# Fitting a minibinder to a strand edge and its nonpolar surroundings

An exposed β-strand edge poses a chemical problem: its backbone needs hydrogen-bond partners in precise positions, while the side chains around it need neighbors of compatible shape and polarity. This site, on the 26 kDa periplasmic immunogenic protein from Tissierella (possibly a single domain of it), sets such a strand among a helix and loops. Every structure and binding effect described here is a computational prediction, not a measurement.

Target sequence: MDKRIIRVKGVGKASMTPDQIKININLKSSNASYEKTIEMANKDLENIRRALKSEGFEKEDIKTVNFNVDTKYENETTSFNNYKRKFIGYEVIHSLKIEFENDSQKLGRVLNELTKSKSNPEFSIFYNLKDETEFKNQMLKNAIEDSRRKAIVIAEASGVRLGEILNINYSLDEEKFYSTPLSLQKGMSFISENISIVPEDLKSTDTVDIAWEIEK

Starting binder, 92 residues: SRRRSADDDFARETRRPSADSADAVSAFLARALQLLQRYQRRGGVLQLIIRVTHDDDDDDDDSYTLEVRIVDADNGEVFARLEMFQDNARPR

Predicted starting complex, target first:
């Protein structure tokens, strides 16, 4: 207890425009034969690759996130009104992702190519950041500045002077995912055929705990 | 409180082939986004899930169904569903 201190929790906010679009694509294949189910899944993947090649996606740009094979059953009523599970085959769920620049015209062309593909994809669209480093750094910088502003107010109101930083406590254990779903631009009209699909800005906060020395 | 109309729960439309096929898909997606905005104002994190289904039974027919579901991003609960059938059958 050698030093008198001011300890303050700072809260930093940041807002950033997403610069990347991510599309998650799910392909389902089902057949009574395991081998044919896999063959169908591979054909579906090639159809997606072909569909997306015109928009500049090479094989390595279409990433597999998950490839899962399950057995499928359904309930069956027998001729004597008995019930049992009936094996009906295999199902493959192949999950893919693509990522590209936040460009609404390219998004429209990509969606159109996916719709025209010879597969039956299920997909969802997100906006995110290619590199979250600047967003995270800005929140942290703002949190430190907020802590300093509060410490100055506390010291002045208490009739003391704010000294050097003695301790900074910042947690690195928290994982945060920064994305926003597809949305319409605020204030847009739906009268025109040329609809602009844009995200809202990403907004988040971070915190720090800082101790300062009190000076005379 | 929750309040739903028939348009919010389920809608189906058919569109014919034209030079403006991309416009029809865009208009359909814009309608789905309007519903998403309405539900987001009630809270929660929602997303669109889009599914394409092609007709396997007609070799001359590139027709497809486009389904959009509005779901809770956390638990997958469906709040609304829209469908569009794009009729691309060759004219006679």
């Amino acid at each position: 207890m050698d030093k008198r201190i001011i300890r303050v929790k700072g809260v930093g906010k940041a807002s950033m425009t997403p610069d990347q679009i991510k599309i998650n694509i799910n392909l389902k294949s089902s057949n009574a034969s395991y081998e044919k189910t896999i063959e169908m899944a591979n054909k579906d993947l090639e159809n997606i690759r072909r569909a997306l090649k015109s928009e500049g996606f090479e094989k390595e740009d279409i990433k597999t996130v998950n490839f899962n094979v399950d057995t499928k059953y359904e309930n069956e009523t027998t001729s004597f009104n008995n019930y049992k599970r009936k094996f009906i085959g295999y199902e493959v769920i192949h999950s893919l992702k693509i990522e590209f620049e936040n460009d609404s015209q390219k998004l429209g062309r990509v969606l159109n190519e996916l719709t025209k593909s010879k597969s039956n994809p299920e997909f969802s669209i997100f906006y995110n950041l290619k590199d979250e480093t600047e967003f995270k750094n800005q929140m942290l910088k703002n949190a430190i500045e907020d802590s300093r502003r509060k410490a100055i107010v506390i010291a002045e109101a208490s009739g003391v002077r704010l000294g050097e930083i003695l301790n900074i406590n910042y947690s690195l254990d928290e994982e945060k995912f920064y994305s926003t779903p597809l949305s319409l631009q605020k204030g847009m009209s739906f009268i025109s055929e040329n609809i602009s699909i844009v995200p809202e800005d990403l907004k988040s906060t971070d915190t720090v705990d800082i101790a300062w020395e009190i000076e005379k | 409180s929750r309040r739903r109309s028939a348009d919010d729960d389920f809608a189906r439309e058919t569109r014919r082939p034209s030079a403006d096929s991309a416009d029809a898909v865009s208009a359909f997606l814009a309608r789905a986004l309007q519903l998403l905005q309405r539900y987001q104002r009630r809270g929660g994190v929602l997303q669109l899930i889009i599914r394409v289904t092609h007709d396997d039974d007609d070799d001359d027919d590139d027709s497809y169904t486009l389904e959009v579901r509005i779901v809770d991003a956390d638990n997958g609960e469906v709040f609304a569903r829209l469908e569009m059938f794009q009729d691309n059958a060759r004219p006679r």

The binder's second strand initially pairs with the target backbone at Pro121 and Phe123, while its first helix rests against target Leu182, Leu184, Phe190 and Ile197. Each step mutates the current lead, the best design so far, and is compared with it. All mutations are in the binder.

## Step 1

Q: What does p.Gln37Trp do in the binder's first helix?

A: It is predicted to destabilize the complex. Gln37 hydrogen-bonds to the backbone of target Leu184, whereas Trp37 lies against target Met188. The binder shifts, and its Leu33 loses touch with Leu184. The bulky indole may not fit the original arrangement. The starting design remains the lead.

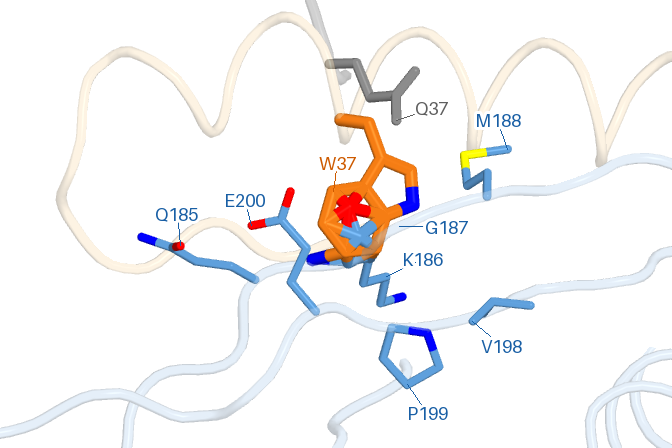
The p.Gln37Trp site near target Gln185, Met188 and Pro199, with the old side chain gray, the new one orange and target residues blue. These views use one predicted model apiece and draw its polar contacts as dashes; the discussion ignores those that don't recur across predictions.

## Step 2

Q: How does the same helix take p.Leu33Phe + p.Gln37Leu?

A: Expected affinity is about the same. Phe33 keeps target Leu184 and Ile197 but trades Leu182 for Pro181. Leu37 replaces the hydrogen bond with packing along target Leu182, Ser183 and Leu184. Elsewhere, binder Val25 and Leu29 gain contacts, while His54 loses a hydrogen bond to target Asn120. Gains and losses may cancel, and the pair is not kept.

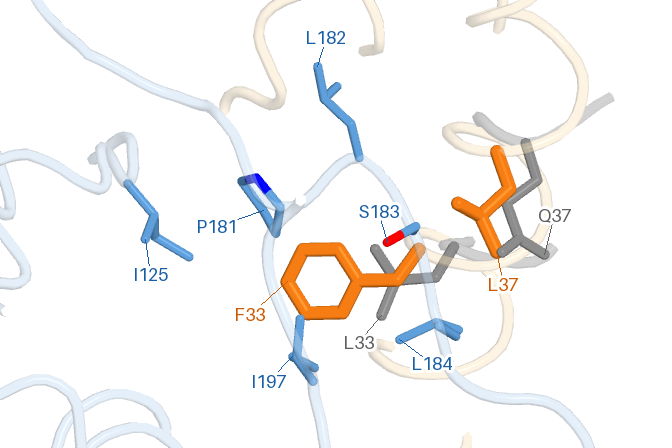
Close-up of p.Leu33Phe + p.Gln37Leu with target Pro181, Leu182, Ser183, Leu184 and Ile197.

## Step 3

Q: What about a smaller side chain, p.Leu33Val?

A: This design is more likely to bind, by the model. Val33 retains target Leu182 and Leu184 and exchanges Ile197 for Ser183. Binder Ala22, Leu29 and Leu48 now reach target Asn112, Leu111 and Leu182, respectively. A side chain that branches close to the backbone may let the whole helix settle better. The variant becomes the current lead.

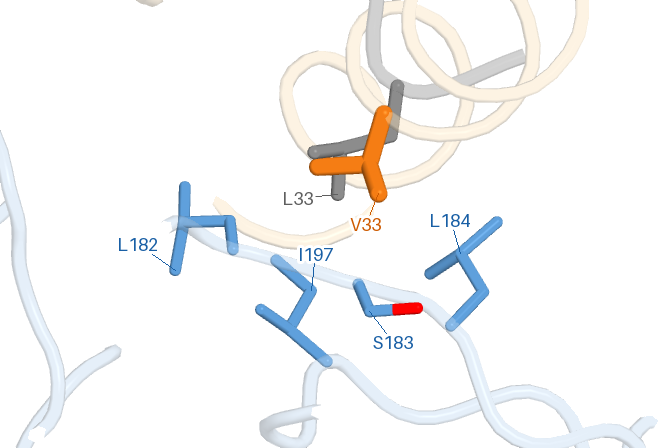
The p.Leu33Val site beside target Leu182, Ser183, Leu184 and Ile197.

## Step 4

Q: What follows from p.Ile49Phe + p.Arg69His, on the binder's second and third strands?

A: The pair is expected to reduce affinity sharply. In the lead, Ile49 packs against target Glu122, and Arg69 forms a salt bridge with it. Histidine is shorter and mostly neutral, and phenylalanine adds bulk, but the variant cannot be placed reliably and neither mutation can be singled out. Both are dropped.

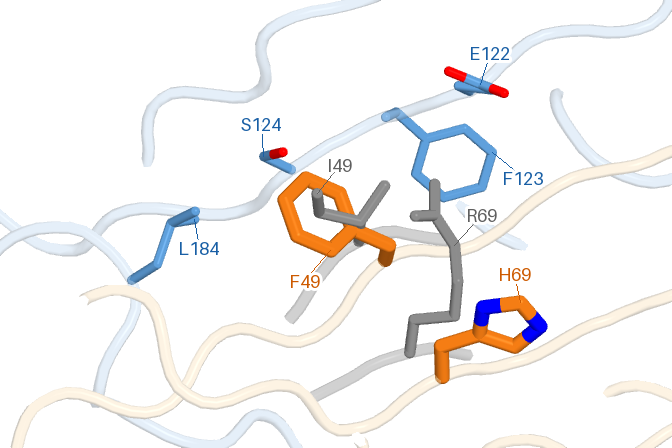
Close-up of p.Ile49Phe + p.Arg69His with target Glu122, Phe123 and Ser124.

## Step 5

Q: Does p.Asp8Asn, in a binder loop, make a difference?

A: The predicted stability of the complex is essentially unchanged. Neither residue makes lasting contact with the target, which may be why removing the charge matters little. Binder Gln34 loses its packing against target Leu184 without evident cost. The lead stays.

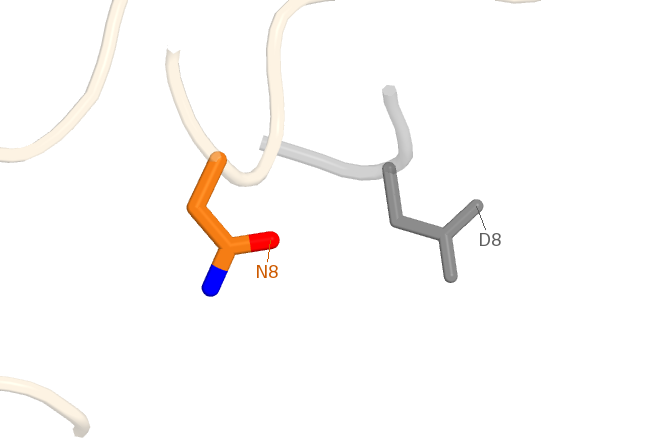
The p.Asp8Asn site, with the old binder overlaid on the new pose and no target residue near enough to draw.

## Step 6

Q: How does p.Gln37Met + p.Ile49Lys fare?

A: By the model, it is far less likely to bind. The lead's Gln37 hydrogen-bonds to target Ser183 and the Leu184 backbone, a role methionine cannot fill. Lysine puts a charge where Ile49 packs against target Glu122. Opposite charges might seem promising, but no dependable pose emerges, and the cause could be either mutation or both. Neither is kept.

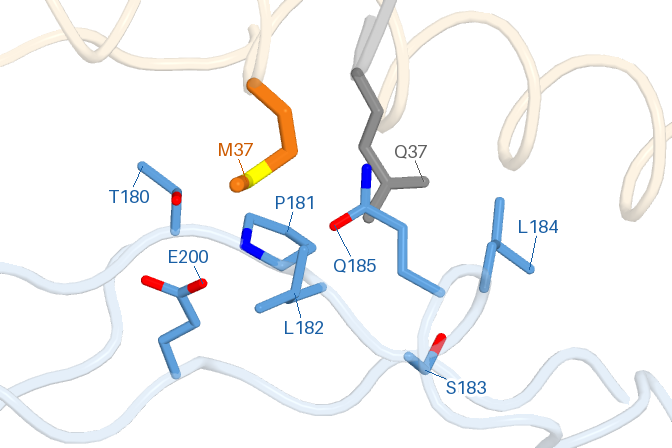
The p.Gln37Met site near target Leu182, Ser183, Leu184 and Gln185.

## Step 7

Q: What happens with p.Val25Ala, early in the first helix?

A: Affinity is expected to fall. Val25 rests on Leu111 in the target's helix, but Ala25 holds no consistent contact, and the binder moves. Valine's methyl groups probably help seat one helix against the other. Val25 stays.

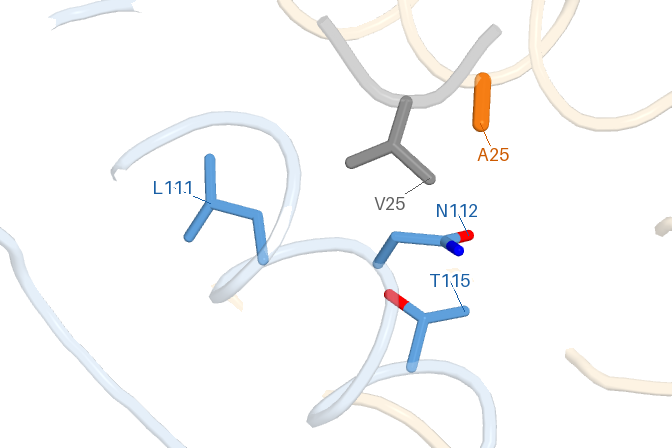
Close-up of p.Val25Ala facing target Leu111, Asn112 and Thr115.

## Step 8

Q: What is the effect of p.Ile50Phe in the pairing strand?

A: The mutation is predicted to stabilize the complex. Like isoleucine, Phe50 pairs with the backbone of target Phe123 and packs against Phe123 and Ile125. Binder Leu29 gains target Leu107, Leu182 and Ile197, although Val52 loses Phe123. The aromatic ring may fill this nonpolar space more fully and help position the helix. Phe50 joins the lead.

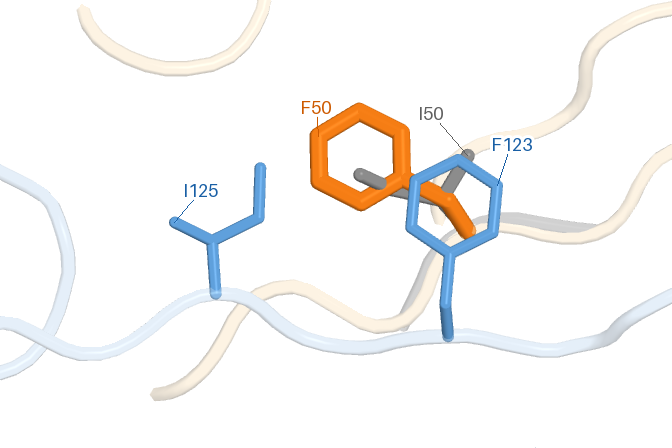
The p.Ile50Phe site against target Phe123 and Ile125.

## Step 9

Q: How do the polar helix mutations p.Ala22Asn + p.Val25Lys behave?

A: Together they are predicted to destabilize the complex. Ala22 packs on target Asn112, whereas Asn22 only grazes Glu193. Lys25 hydrogen-bonds to target Asn112 and Thr115 but gives up valine's packing on Leu111 and Asn112. Binder Ser21 and Leu29 also lose contacts. As in step 7, lost packing at Leu111 is a plausible cause, though Asn22 may contribute. The pair is discarded.

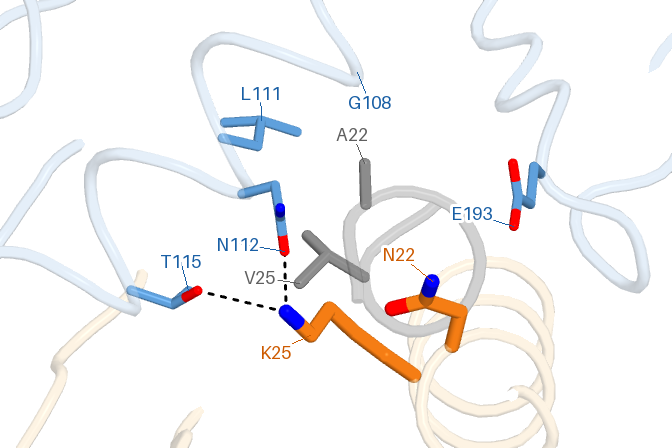
Close-up of p.Ala22Asn + p.Val25Lys with target Leu111, Asn112, Thr115 and Glu193.

## Step 10

Q: What does a longer helix side chain, p.Ala30Met, bring?

A: The design is about as likely to bind as the lead, by the model. Met30 keeps alanine's contact with target Ile195 and adds Phe190, while binder Leu29 loses target Leu182. The added packing may simply offset the loss. Ala30 stays.

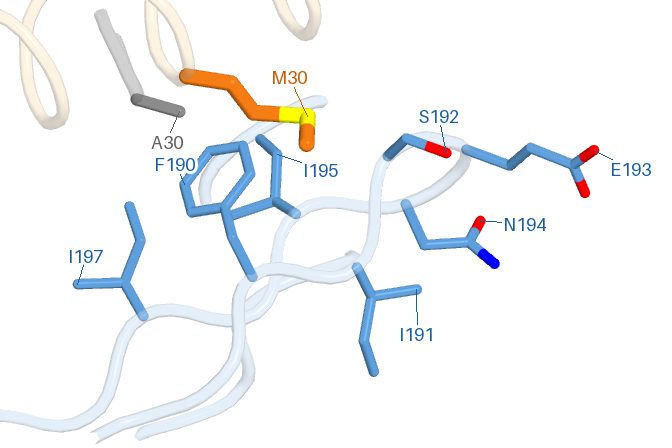
The p.Ala30Met site near target Phe190, Ile195 and Ile197.

## Step 11

Q: Where does p.Phe50Gln + p.Val52Ala leave the pairing strand?

A: A large drop in affinity is expected. In the lead, Phe50 covers target Phe123 and Ile125, Val52 covers Thr115 and Pro121, and both make backbone hydrogen bonds. The variant has no trustworthy placement. Its backbone could still pair in principle, so the combined loss of nonpolar bulk is the likely explanation. The lead is unchanged.

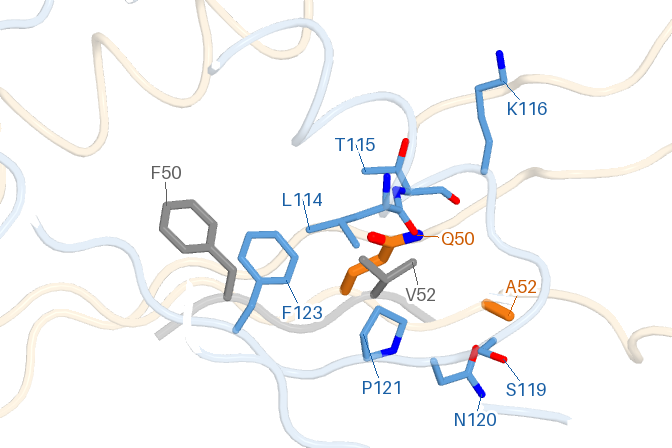
The p.Phe50Gln + p.Val52Ala variant overlaid on the earlier pose, near target Leu114, Thr115, Pro121 and Phe123.

## Step 12

Q: What comes of p.Ser26Leu + p.Val52Ile, in the helix and pairing strand respectively?

A: The combination is expected to enhance affinity. Ser26 scarcely reaches target Gly108, whereas Leu26 packs against Ser104 and Ile195. Ile52 preserves valine's contacts and adds target Leu114 and Phe123. Binder Ala22, Leu29 and Gln40 gain contacts too, while Ser21 loses its hydrogen bond to target Asn112. Both larger side chains plausibly fill spare room, though their contributions cannot be separated. Both enter the lead.

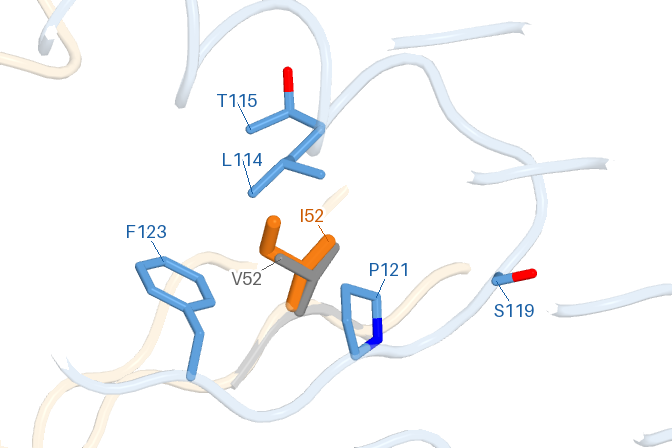
Close-up of p.Val52Ile with target Leu114, Thr115, Pro121 and Phe123.

## Step 13

Q: How does the first helix respond to p.Ala22Pro?

A: Predicted affinity holds about level. Pro22 keeps alanine's packing on target Arg109 and Asn112 and adds Gly108. Binder Leu29 loses target Ile125, and His54 loses its bond to the Ser117 backbone. Proline often disrupts helices, but may be tolerated this close to the start of one. It is not adopted.

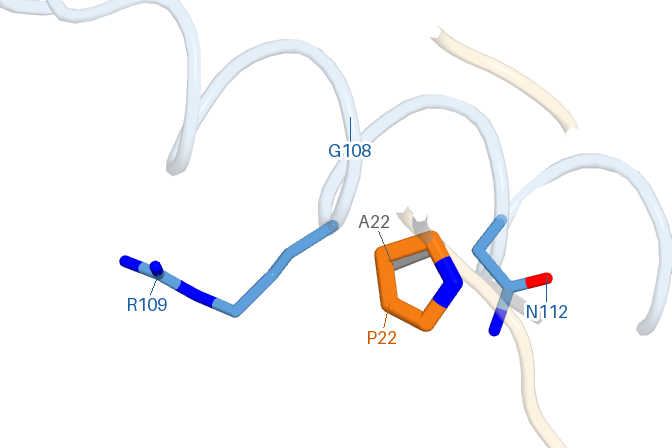
The p.Ala22Pro site beside target Gly108, Arg109 and Asn112.

## Step 14

Q: What do the added positive charges of p.Asp23Arg + p.Ala89Arg do?

A: They are predicted neither to stabilize nor to destabilize the complex appreciably. On the helix, Asp23 just brushes target Gln105, while Arg23 packs against Glu193 and hydrogen-bonds to its backbone. Loop position 89 makes no regular contact in either form. Competition with water may limit the new bond's value. Neither arginine is kept.

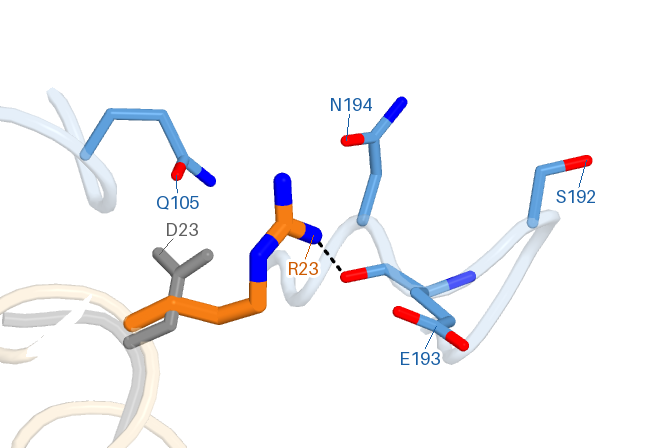
Close-up of p.Asp23Arg with target Gln105, Ser192, Glu193 and Asn194.

## Step 15

Q: And p.Ala27Lys, one helical turn further on?

A: The model finds binding about equally likely. Lys27 lies against target Ile195, which alanine hardly reaches, probably using the hydrocarbon part of its side chain. Binder Ala30 switches from target Phe190 to Met188. This rearrangement brings no clear gain, so Ala27 stays.

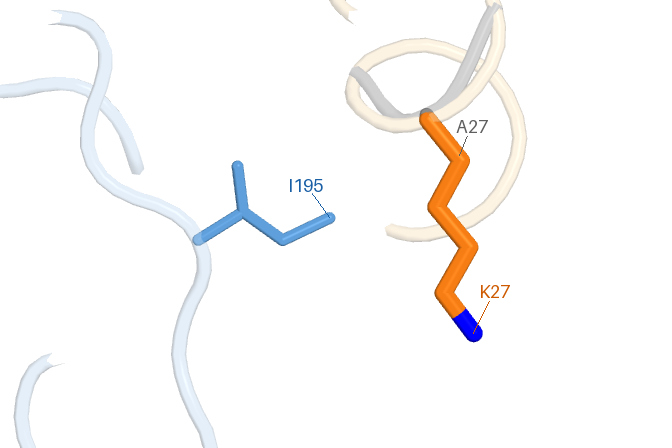
The p.Ala27Lys site next to target Ile195.

## Step 16

Q: What changes with p.Gln47Lys on the second strand?

A: Expected affinity hardly moves. Gln47 only skims target Ser124, Phe126 and Ser183, and Lys47 has no persistent partner. Binder Gln40 and Leu46 lose hydrogen bonds to Ser183, Val33 loses target Met188, and Leu26 gains target Ile197. Position 47 seems peripheral, and the Ser183 bonds may be dispensable. The lead stays.

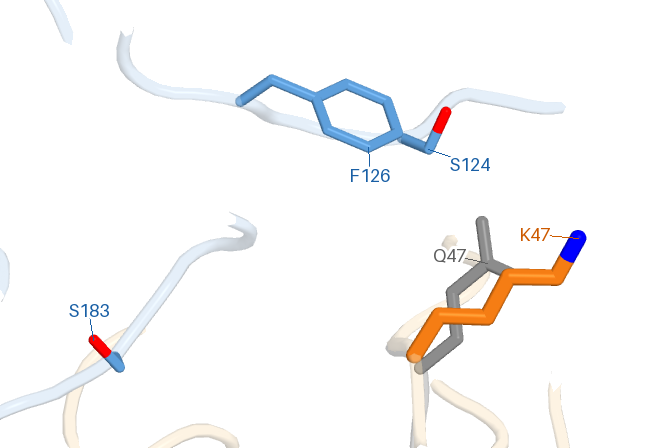
Close-up of p.Gln47Lys with target Ser124, Phe126 and Ser183.

## Step 17

Q: What is the result of p.Ile49Met on the same strand?

A: The complex is predicted to be about as stable as before. Met49 gives up packing on target Glu122 and lightly touches Phe123 and Ser124. Binder Arg51 now packs on Glu122, while Arg69 loses its salt bridge. That bridge therefore seems inessential, and its loss alone is unlikely to explain step 4. Ile49 is retained.

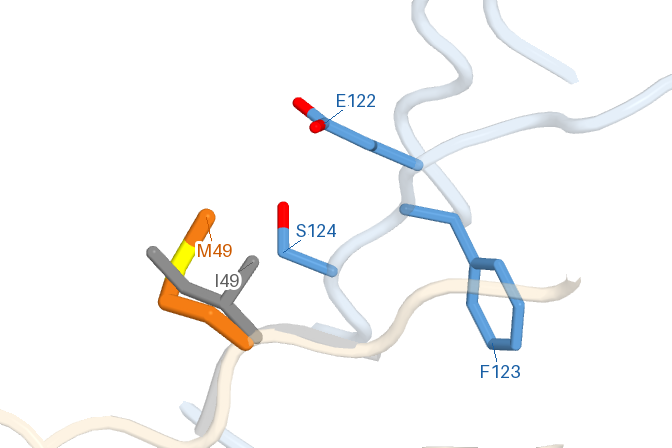
The p.Ile49Met site along target Glu122, Phe123 and Ser124.

## Step 18

Q: What does an extra carbon in the helix, p.Val33Ile, do?

A: It leaves expected affinity much as it was. Ile33 keeps valine's contacts with target Leu182, Gln185 and Met188 and adds Ile197. Binder His54 gains packing on target Lys118 but loses its bond to the Ser117 backbone. Both side chains are β-branched, which may explain their similar performance. Val33 stays.

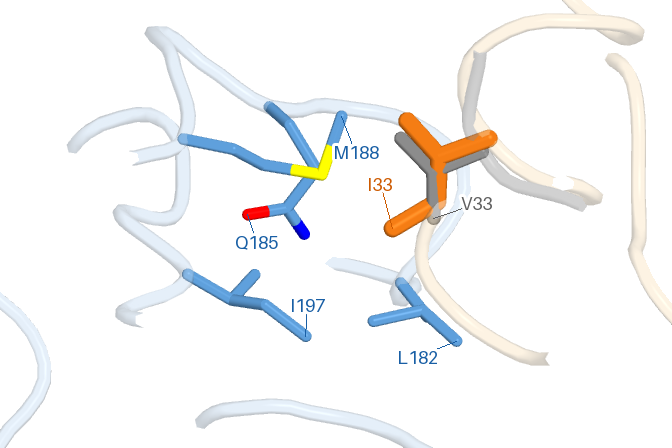
Close-up of p.Val33Ile with target Leu182, Gln185, Met188 and Ile197.

## What this target wants from a binder

The best design is the lead from step 12, carrying p.Ser26Leu + p.Leu33Val + p.Ile50Phe + p.Val52Ile. By the model, it is far more likely to bind than the starting design, and its interface is predicted with confidence.

Final sequence: SRRRSADDDFARETRRPSADSADAVLAFLARAVQLLQRYQRRGGVLQLIFRITHDDDDDDDDSYTLEVRIVDADNGEVFARLEMFQDNARPR

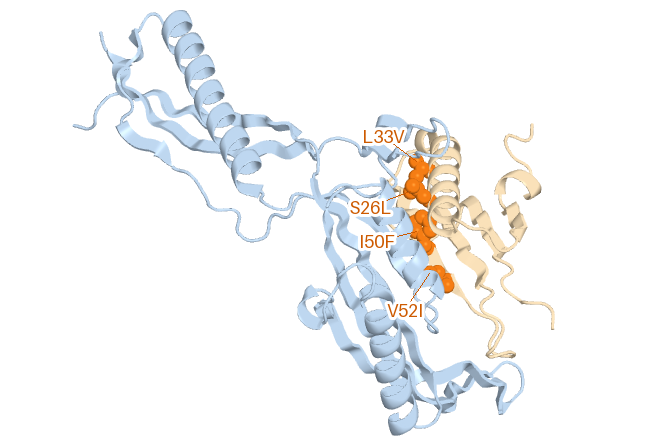
The final complex, with the target pale blue, the binder pale orange and side chains that differ from the start shown as orange spheres.

The predictions favor a paired strand backed by substantial nonpolar side chains. Binder Phe50 covers target Phe123, Ile125 and Leu182, and Ile52 covers Leu114, Thr115, Pro121 and Phe123. Just beyond them, binder His54 hydrogen-bonds to the target stretch from Thr115 to Asn120, a role no mutation tests directly.

On the binder's helix, the predictions favor an aliphatic face: Val25 against target Leu111, Leu26 against Ser104 and Ile195, Leu29 among Leu107, Ile125, Leu182 and Ile197, and valine or isoleucine at position 33 against Leu182 and Met188. Extra contacts from binder positions 22, 23, 27 and 30 bring no clear predicted benefit.

The predictions argue against alanine at binder position 25, tryptophan at 37, polar replacements at 22 and 25 together, and stripping nonpolar bulk from 50 and 52 together. Position 49 tolerates methionine, but phenylalanine and lysine there appear only in pairs predicted to be strongly destabilizing, so both call for caution.